# Substitutions in an antibody Fv against a DUF1801 protein

Target, a DUF1801 domain-containing protein from Dethiobacter alkaliphilus: MSKFETIDEYTQALDGWKLEAARKLDQLVLEVAPEAQRVMKWKQPTYEDHGLLCYFVAFKNHINFGFFRGTEIEDPNGLLEGSGDKMRHVKIKSTDDINDALKQLIAFALELNRNNNS

Starting Fv: VH: QVQLQQSGAELAKPGASVNLSCKASGYTETSQIVHWVKQRPGQGLEWIGYIFPSADVASYNQQFKDKATLTADKSSSTAYMQLSRLTYEDSSVYYCARSNIRDPDVGKAMDVWGTGTTVTVSS VL: DVLMTQIPLSLPVSLGDQASISCRSSQNLINSNGKIFLEWYLQKPGQSPKLLIYKVSNRFSGVPDRFSGSGSGTDFTLKISRVEAEDLGVYYCFQSSHYPFTFGSGTKLEIK

A model of the two together, with the target as the first chain:
């Protein structure tokens, strides 16, 4: 299977609601982080701005939208899932899950990256 | 040092709306979260919610979701709260307070408070 | 919602006394990421609240060392080793471990 070299190539290979959702996710990330680098890493769409910011991965029935520093961001709507030490994700089941609550999480993650001191 | 300047006292009739403002001065960081807190006369404190001005996205205590609307103007470092469909129970002092999510120490704490805005709802 | 219960509601003291204020939460304040966010605020008469203690036991900048916070899980305490006149007012605990964030009912520290 040939690898996708760009997020656009990955996204264009999706169909149905997932194609629309992936486009909305890309647009939302760039709305929050207009200078983010859009790269393919680990065979998935990955966004970098002052470090690793977020990613998405499409599955048969959903998309995982993940945060590399997910344990450090505020989650007022309880959207974050996962059990790892650093990473969390939001499960996207329709385009309606791409909303202001998700935008808020992306914005928190960006501000954490801008304070990239440990 | 950082200061939060709140708008002046409001006198309003039942059913009206009021807009309260909270202007930050003394710093230029974009990592601020602005909280709003209600205090009825002689009573304790209630957390209304907060806004993250960098994203212009608010998060609410469910109790206030249909009462308060939080917005921000990042260019003027000003957060706003609109209170709608006022009743006598909305008569209170309303504080804004900030937290700095980039601060590795105090992070979530409300370390700077405004002086409060008194809203009086009267016929 | 997490209910924050403060004891006592009123604490009469003489200047120089020790004071101890208790705050109990209806749920464990360890959040889903293993962190506890419990704060103490003082509201002096006619003033806005001011931060004293954050993350259970850390004194905020400029807060005298006569103030100390402690506790874990659901039980938290603020202690003042020697009460001074400027310490009088209403003390609130506040949790930001779970949404919505909630204040305790307050403890009024006042002169006997």
């Amino acid at each position: 299977m040939s690898k996708f070299e760009t997020i656009d190539e990955y996204t264009q290979a999706l169909d149905g609601w997932k194609l629309e959702a992936a486009r909305k996710l890309d647009q939302l990330v760039l709305e929050v982080a207009p200078e983010a680098q859009r790269v393919m890493k680990w065979k998935q769409p990955t966004y970098e701005d002052h470090g690793l910011l977020c990613y998405f991965v499409a599955f048969k029935n959903h998309i995982n939208f993940g945060f590399f520093r997910g344990t450090e961001i505020e989650d007022p709507n309880g959207l974050l899932e996962g059990s790892g030490d650093k990473m969390r994700h939001v499960k996207i089941k329709s385009t309606d899950d791409i909303n202001d609550a998700l935008k808020q999480l992306i914005a928190f993650a960006l501000e954490l990256n801008r304070n990239n001191n440990s | 040092q950082v200061q939060l300047q709140q708008s002046g006292a409001e006198l309003a009739k039942p059913g009206a709306s009021v807009n309260l403002s909270c202007k930050a001065s003394g710093y230029t960081e974009t990592s601020q979260i602005v909280h709003w807190v209600k205090q009825r006369p002689g009573q304790g404190l209630e957390w209304i919610g907060y806004i993250f001005p960098s994203a212009d996205v608010a998060s609410y205590n469910q109790q206030f979701k249909d009462k308060a609307t939080l917005t921000a103007d990042k260019s003027s470092s000003t957060a706003y709260m609109q209170l709608s469909r006022l009743t006598y129970e909305d008569s209170s002092v309303y504080y804004c307070a900030r937290s700095n999510i980039r601060d590795p120490d105090v992070g979530k704490a409300m370390d700077v408070w405004g002086t409060g805005t008194t809203v009086t709802v009267s016929s | 919602d997490v209910l924050m219960t403060q004891i006592p509601l009123s604490l009469p003291v003489s200047l120089g006394d020790q004071a101890s204020i208790s705050c109990r939460s209806s749920q464990n304040l360890i959040n889903s990421n293993g962190k506890i966010f419990l704060e103490w605020y003082l509201q002096k008469p006619g003033q806005s609240p001011k931060l004293l203690i954050y993350k259970v036991s850390n004194r905020f900048s400029g807060v005298p060392d006569r103030f100390s916070g402690s506790g874990s899980g659901t039980d938290f305490t603020l202690k003042i080793s020697r009460v001074e006149a400027e310490d009088l007012g209403v003390y609130y605990c506040f949790q930001s471990s779970h949404y919505p964030f909630t204040f305790g009912s307050g403890t009024k520290l006042e002169i006997k």

The site includes a helical stretch of the target (D100, K103, Q104, A107, F108, E111, N115) and an acidic segment from T71 to N77. Binder residues are marked HC (heavy chain) or LC (light chain) and numbered sequentially along each chain; unmarked residues are the target's. All structures and binding changes here are computed, not observed. Each trial modifies the parent, the best design so far.

## Trial 1

Q: How would you classify the predicted effect of HC S54Y + K108Y on affinity: enhancing, neutral or detrimental?

A: Strongly detrimental. In the parent, HC K108 in CDR-H3 forms a salt bridge with E74, while HC S54 in CDR-H2 grazes E111. The variant has no reliable pose, so lost charge and added bulk are only possible explanations.

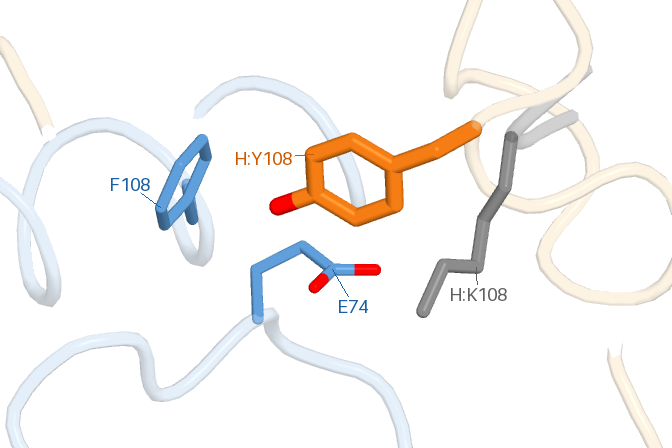
HC K108Y is overlaid on the parent's pose near E74 and F108, with the old side chain gray, the new one orange and target residues blue. Dashes in these pictures mark polar contacts in a single prediction; the discussion ignores those that don't recur across predictions.

## Trial 2

Q: Would HC I101V + D103N be expected to disrupt binding?

A: Yes, severely. HC I101 rests against F108, and its CDR-H3 neighbor HC D103 makes no lasting contact. Valine trims a methyl group and asparagine removes a charge, but without a dependable pose neither can be blamed.

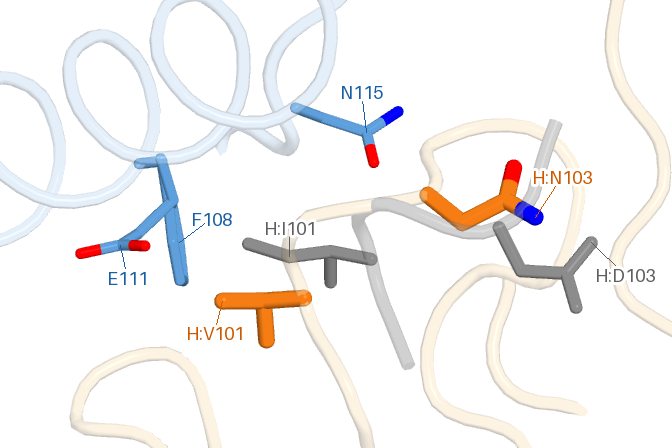
HC I101V + D103N is shown with F108, E111 and N115.

## Trial 3

Q: Does HC I101V + LC N33P improve or worsen predicted binding?

A: It worsens it greatly, leaving the pose uncertain. LC N33 in CDR-L1 hydrogen-bonds to R88 and the T71 backbone. Proline lacks that side-chain amide and constrains the loop, a plausible cost, though the shortened HC 101 may also contribute.

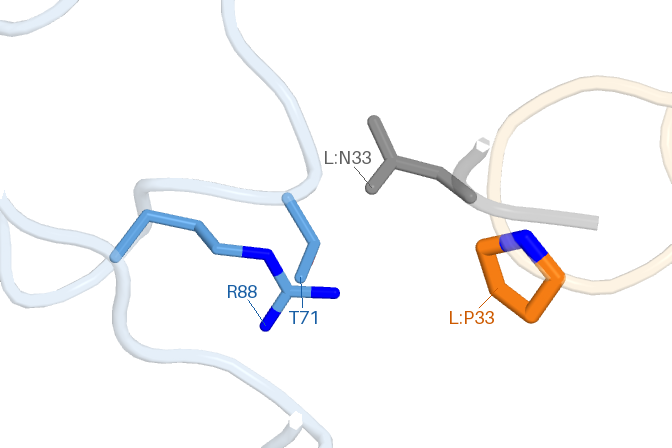
LC N33P is overlaid on the parent's pose beside T71 and R88.

## Trial 4

Q: Is HC D111V + LC Y99A deleterious to modelled binding?

A: Yes, highly. LC Y99 in CDR-L3 hydrogen-bonds to E74 and lies against D75 and P76; alanine removes its ring and hydroxyl. HC D111 has no stable target contact, but might support CDR-H3. No trustworthy pose emerges to distinguish these possibilities.

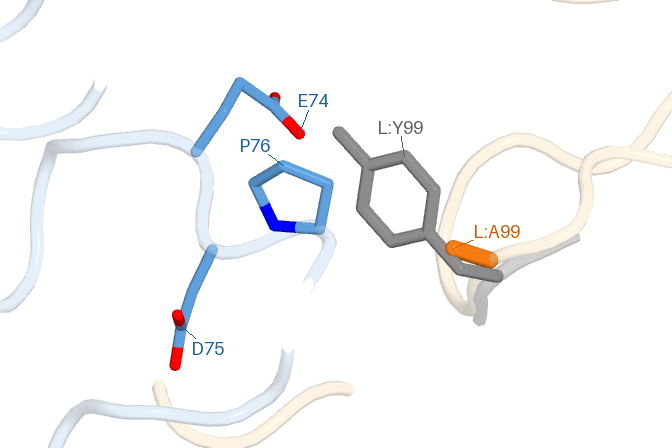
LC Y99A is overlaid on the parent's pose near E74, D75 and P76.

## Trial 5

Q: Is it true that HC V57H + R102K would leave predicted binding unaffected?

A: No, it drops sharply, and the Fv cannot be placed reliably. HC V57 sits against D100 and Q104, where histidine may fit poorly. HC R102 touches N115 and salt-bridges to E111; lysine keeps the charge but lacks arginine's broad hydrogen-bonding group.

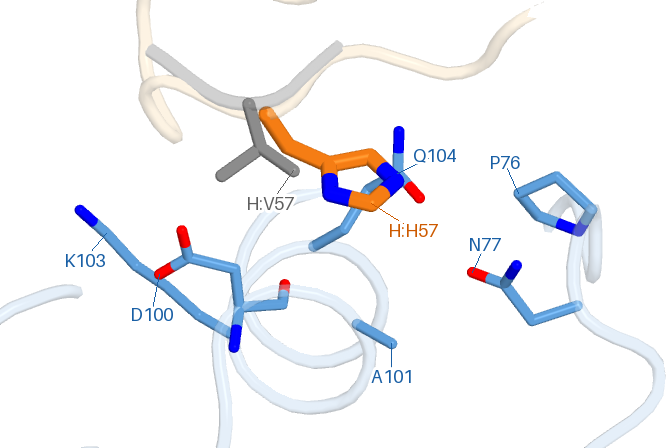
HC V57H is overlaid on the parent's pose among P76, D100, K103 and Q104.

## Trial 6

Q: Is HC A58L + R102Y predicted to be enhancing, neutral or detrimental?

A: Very detrimental, with no credible pose. HC A58 only brushes Q104, and tyrosine at HC 102 cannot form the salt bridge to E111. Both replacements of this arginine fare badly, suggesting that it matters, although each comes with another substitution.

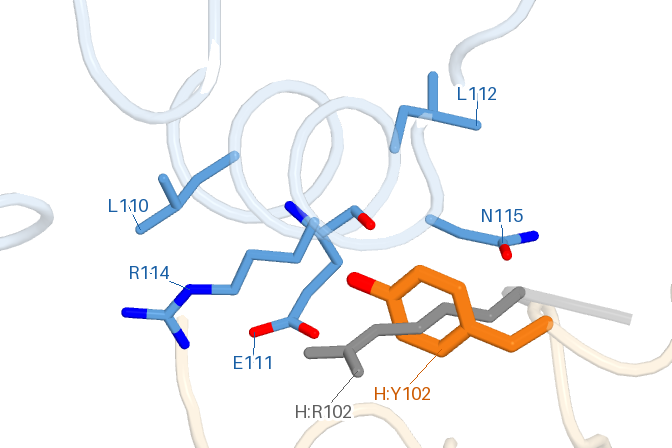
HC R102Y is overlaid on the parent's pose near E111, R114 and N115.

## Trial 7

Q: Would HC A55F + I101N disrupt binding in the model?

A: Yes, badly. HC A55 hydrogen-bonds to K103 through its backbone, and a phenyl ring may crowd that close approach. Asparagine puts a polar group where HC I101 meets hydrophobic F108. The pose is too uncertain to confirm either idea.

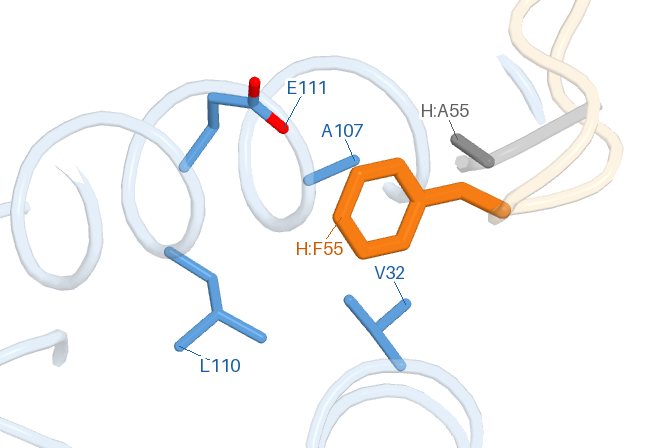
HC A55F is shown with V32, A107, L110 and E111.

## Trial 8

Q: Can you tell whether HC I101V + K108L improves or worsens predicted binding?

A: It improves it, and this variant becomes the parent. HC V101 keeps the F108 contact and adds E111. HC L108 gives up the salt bridge but lies against both E74 and F108, so nonpolar packing around that ring may outweigh the charge pair.

Elsewhere, HC S31 gains a hydrogen bond to E111 and HC Y50 one to Q104, while LC Y99 loses its bond to E74. Evidently HC I101V is tolerable in this company, despite trials 2 and 3.

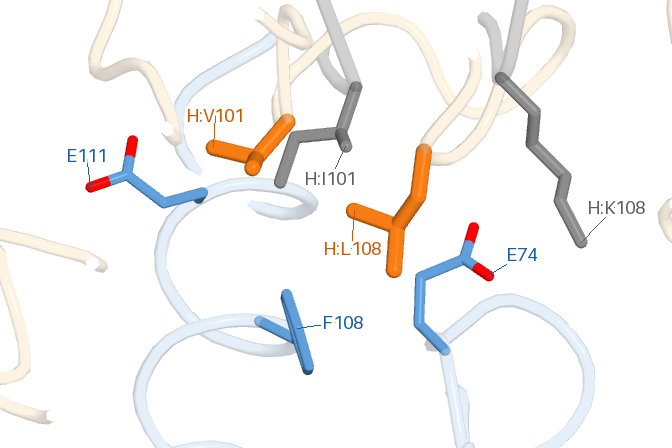
HC I101V + K108L is shown with E74, F108 and E111.

## Trial 9

Q: Is LC N31K + H98Y expected to be deleterious to binding?

A: Yes. LC K31 reaches the D75 backbone with a hydrogen bond, where asparagine had no regular contact, and LC 98 merely grazes P76 before and after. However, hydrogen bonds disappear from HC S54 to E111, LC S32 to D75 and LC N33 to the G70 backbone, perhaps outweighing the gain.

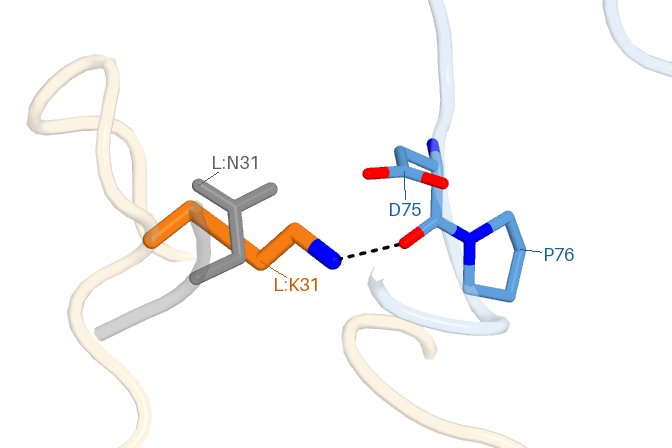
LC N31K is shown beside D75 and P76.

## Trial 10

Q: Would LC N31K + Y99A leave predicted binding unaffected?

A: No, it rises greatly, giving a new parent. LC K31 again bonds to the D75 backbone. In the outgoing parent, LC Y99 touches P76 and N77 and hydrogen-bonds to Q104; alanine keeps just the P76 packing and a backbone-to-backbone bond with it. LC S32 also loses its bond to D75, and LC N33 those to G70 and R88.

These contacts do not explain so large a gain. The contrast with trial 9 suggests that the smaller LC 99 helps here, or that LC H98Y was costly. Trial 4 combined LC Y99A with a different partner and parent.

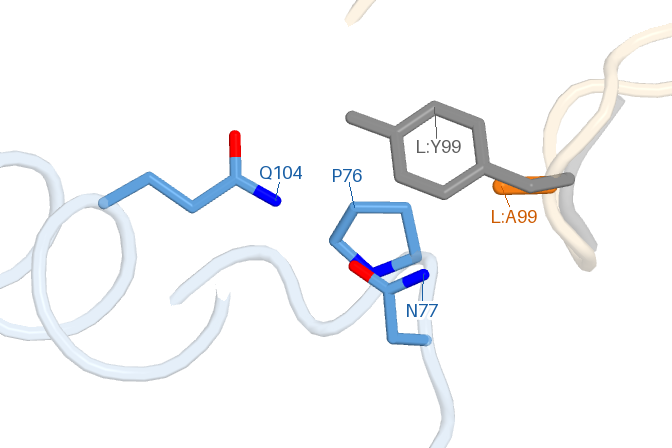
LC Y99A is shown with P76, N77 and Q104.

## Trial 11

Q: How would you classify HC P104Y + LC F101L for computed affinity?

A: Strongly detrimental. HC P104 rests on L112, whereas tyrosine lies along E72, I73 and E74. Shortening LC F101 to leucine removes its contact with P76, and HC F52 leaves Q104. The loss of nonpolar contacts, or of proline's rigidity in CDR-H3, may be responsible.

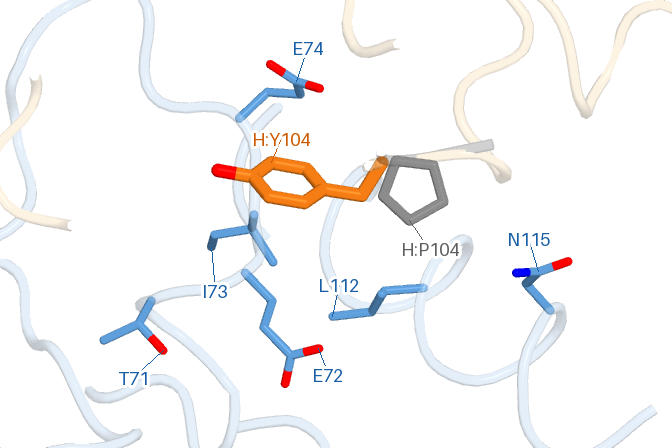
HC P104Y is shown with T71 through E74, L112 and N115.

## Trial 12

Q: Would HC I33V + LC F37M be predicted to disrupt binding?

A: No, it enhances binding and is carried forward. HC 33 in CDR-H1 goes from packing against F108 to skimming it, and LC 37 remains marginal to E74. New contacts arise elsewhere, from HC F52 to E111 and LC K31 to D75. The slimmer side chains may let their neighbors settle closer.

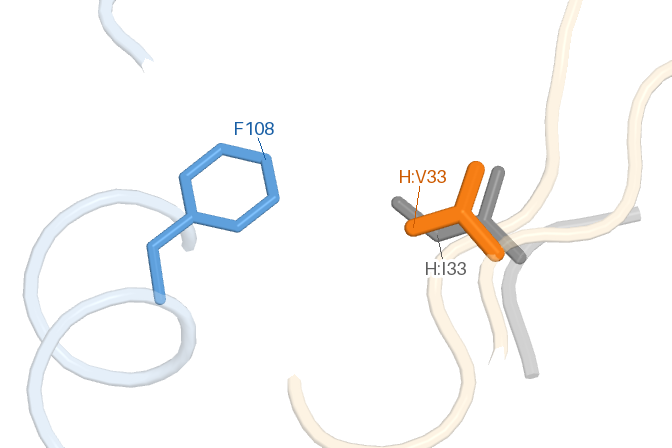
HC I33V is shown beside F108.

## Trial 13

Q: Does HC L108F + LC S96H improve or worsen modelled binding?

A: It worsens it. HC F108 still meets the target's E74 and F108, and adds a backbone hydrogen bond to E74, but loses leucine's contact with P76. LC H96 only just reaches E74. HC F52 and HC S54 lose E111 and HC P104 loses E72, suggesting that added bulk shifts the fit.

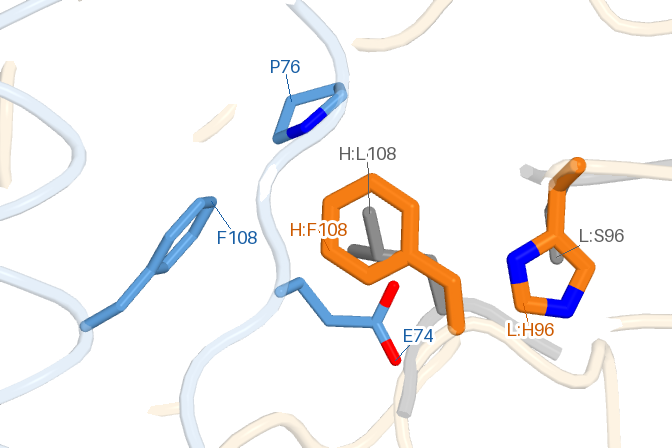
HC L108F + LC S96H is shown with E74, P76 and F108.

## Trial 14

Q: Is HC A55S + LC K31R deleterious to predicted binding?

A: Yes. HC 55 loses its K103 bond and Q104 packing, and only brushes V32, A107 and L110. LC R31 trades lysine's hold on D75 for a salt bridge with E74. HC V57 moves from D100 toward V32 and A107, and HC R102 loses its salt bridge to E111. The new charge pair apparently cannot repay this rearrangement.

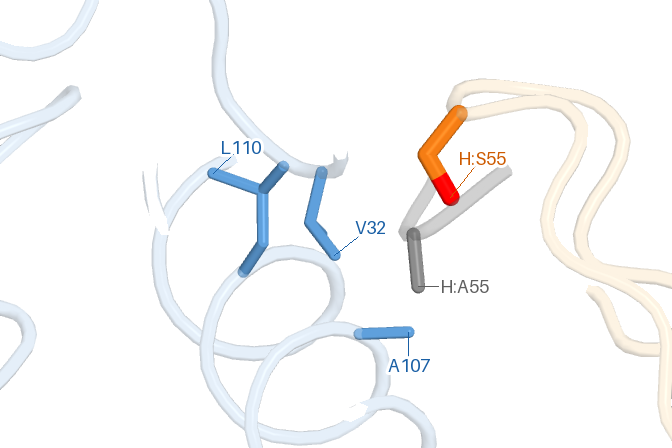
HC A55S is shown near V32, A107 and L110, with the parent overlaid on the variant's pose.

## The final design and what the target wants

The best design comes from trial 12 and carries HC I33V + I101V + K108L and LC N31K + F37M + Y99A. Its interface is modelled confidently, and it is predicted to bind far better than the start.

Final Fv: VH: QVQLQQSGAELAKPGASVNLSCKASGYTETSQVVHWVKQRPGQGLEWIGYIFPSADVASYNQQFKDKATLTADKSSSTAYMQLSRLTYEDSSVYYCARSNVRDPDVGLAMDVWGTGTTVTVSS VL: DVLMTQIPLSLPVSLGDQASISCRSSQNLIKSNGKIMLEWYLQKPGQSPKLLIYKVSNRFSGVPDRFSGSGSGTDFTLKISRVEAEDLGVYYCFQSSHAPFTFGSGTKLEIK

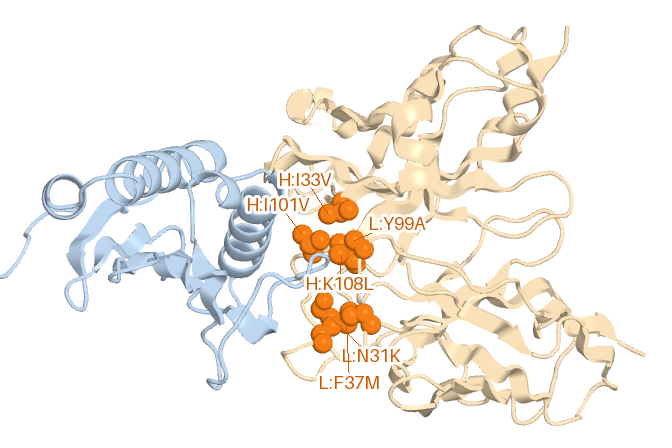
The final complex shows the target in pale blue, the binder in pale orange and the substituted side chains as orange spheres.

The predictions favor nonpolar cover for F108 from aromatic HC F52 and aliphatic HC V101 and HC L108. They favor arginine at HC 102 and serine at HC 54 to engage E111, compact HC A55 and HC V57 near K103 and Q104, HC Y50 bonding to Q104, and HC P104 against L112. Along the acidic segment, they favor LC K31 at D75, LC N33 at T71, and small LC A99 with aromatic LC F101 at P76.

They disfavor the variants that put new aromatic rings into CDR-H2 or CDR-H3, replace HC R102, or shorten LC F101. Because every substitution comes with a partner, these preferences describe combinations more securely than single residues.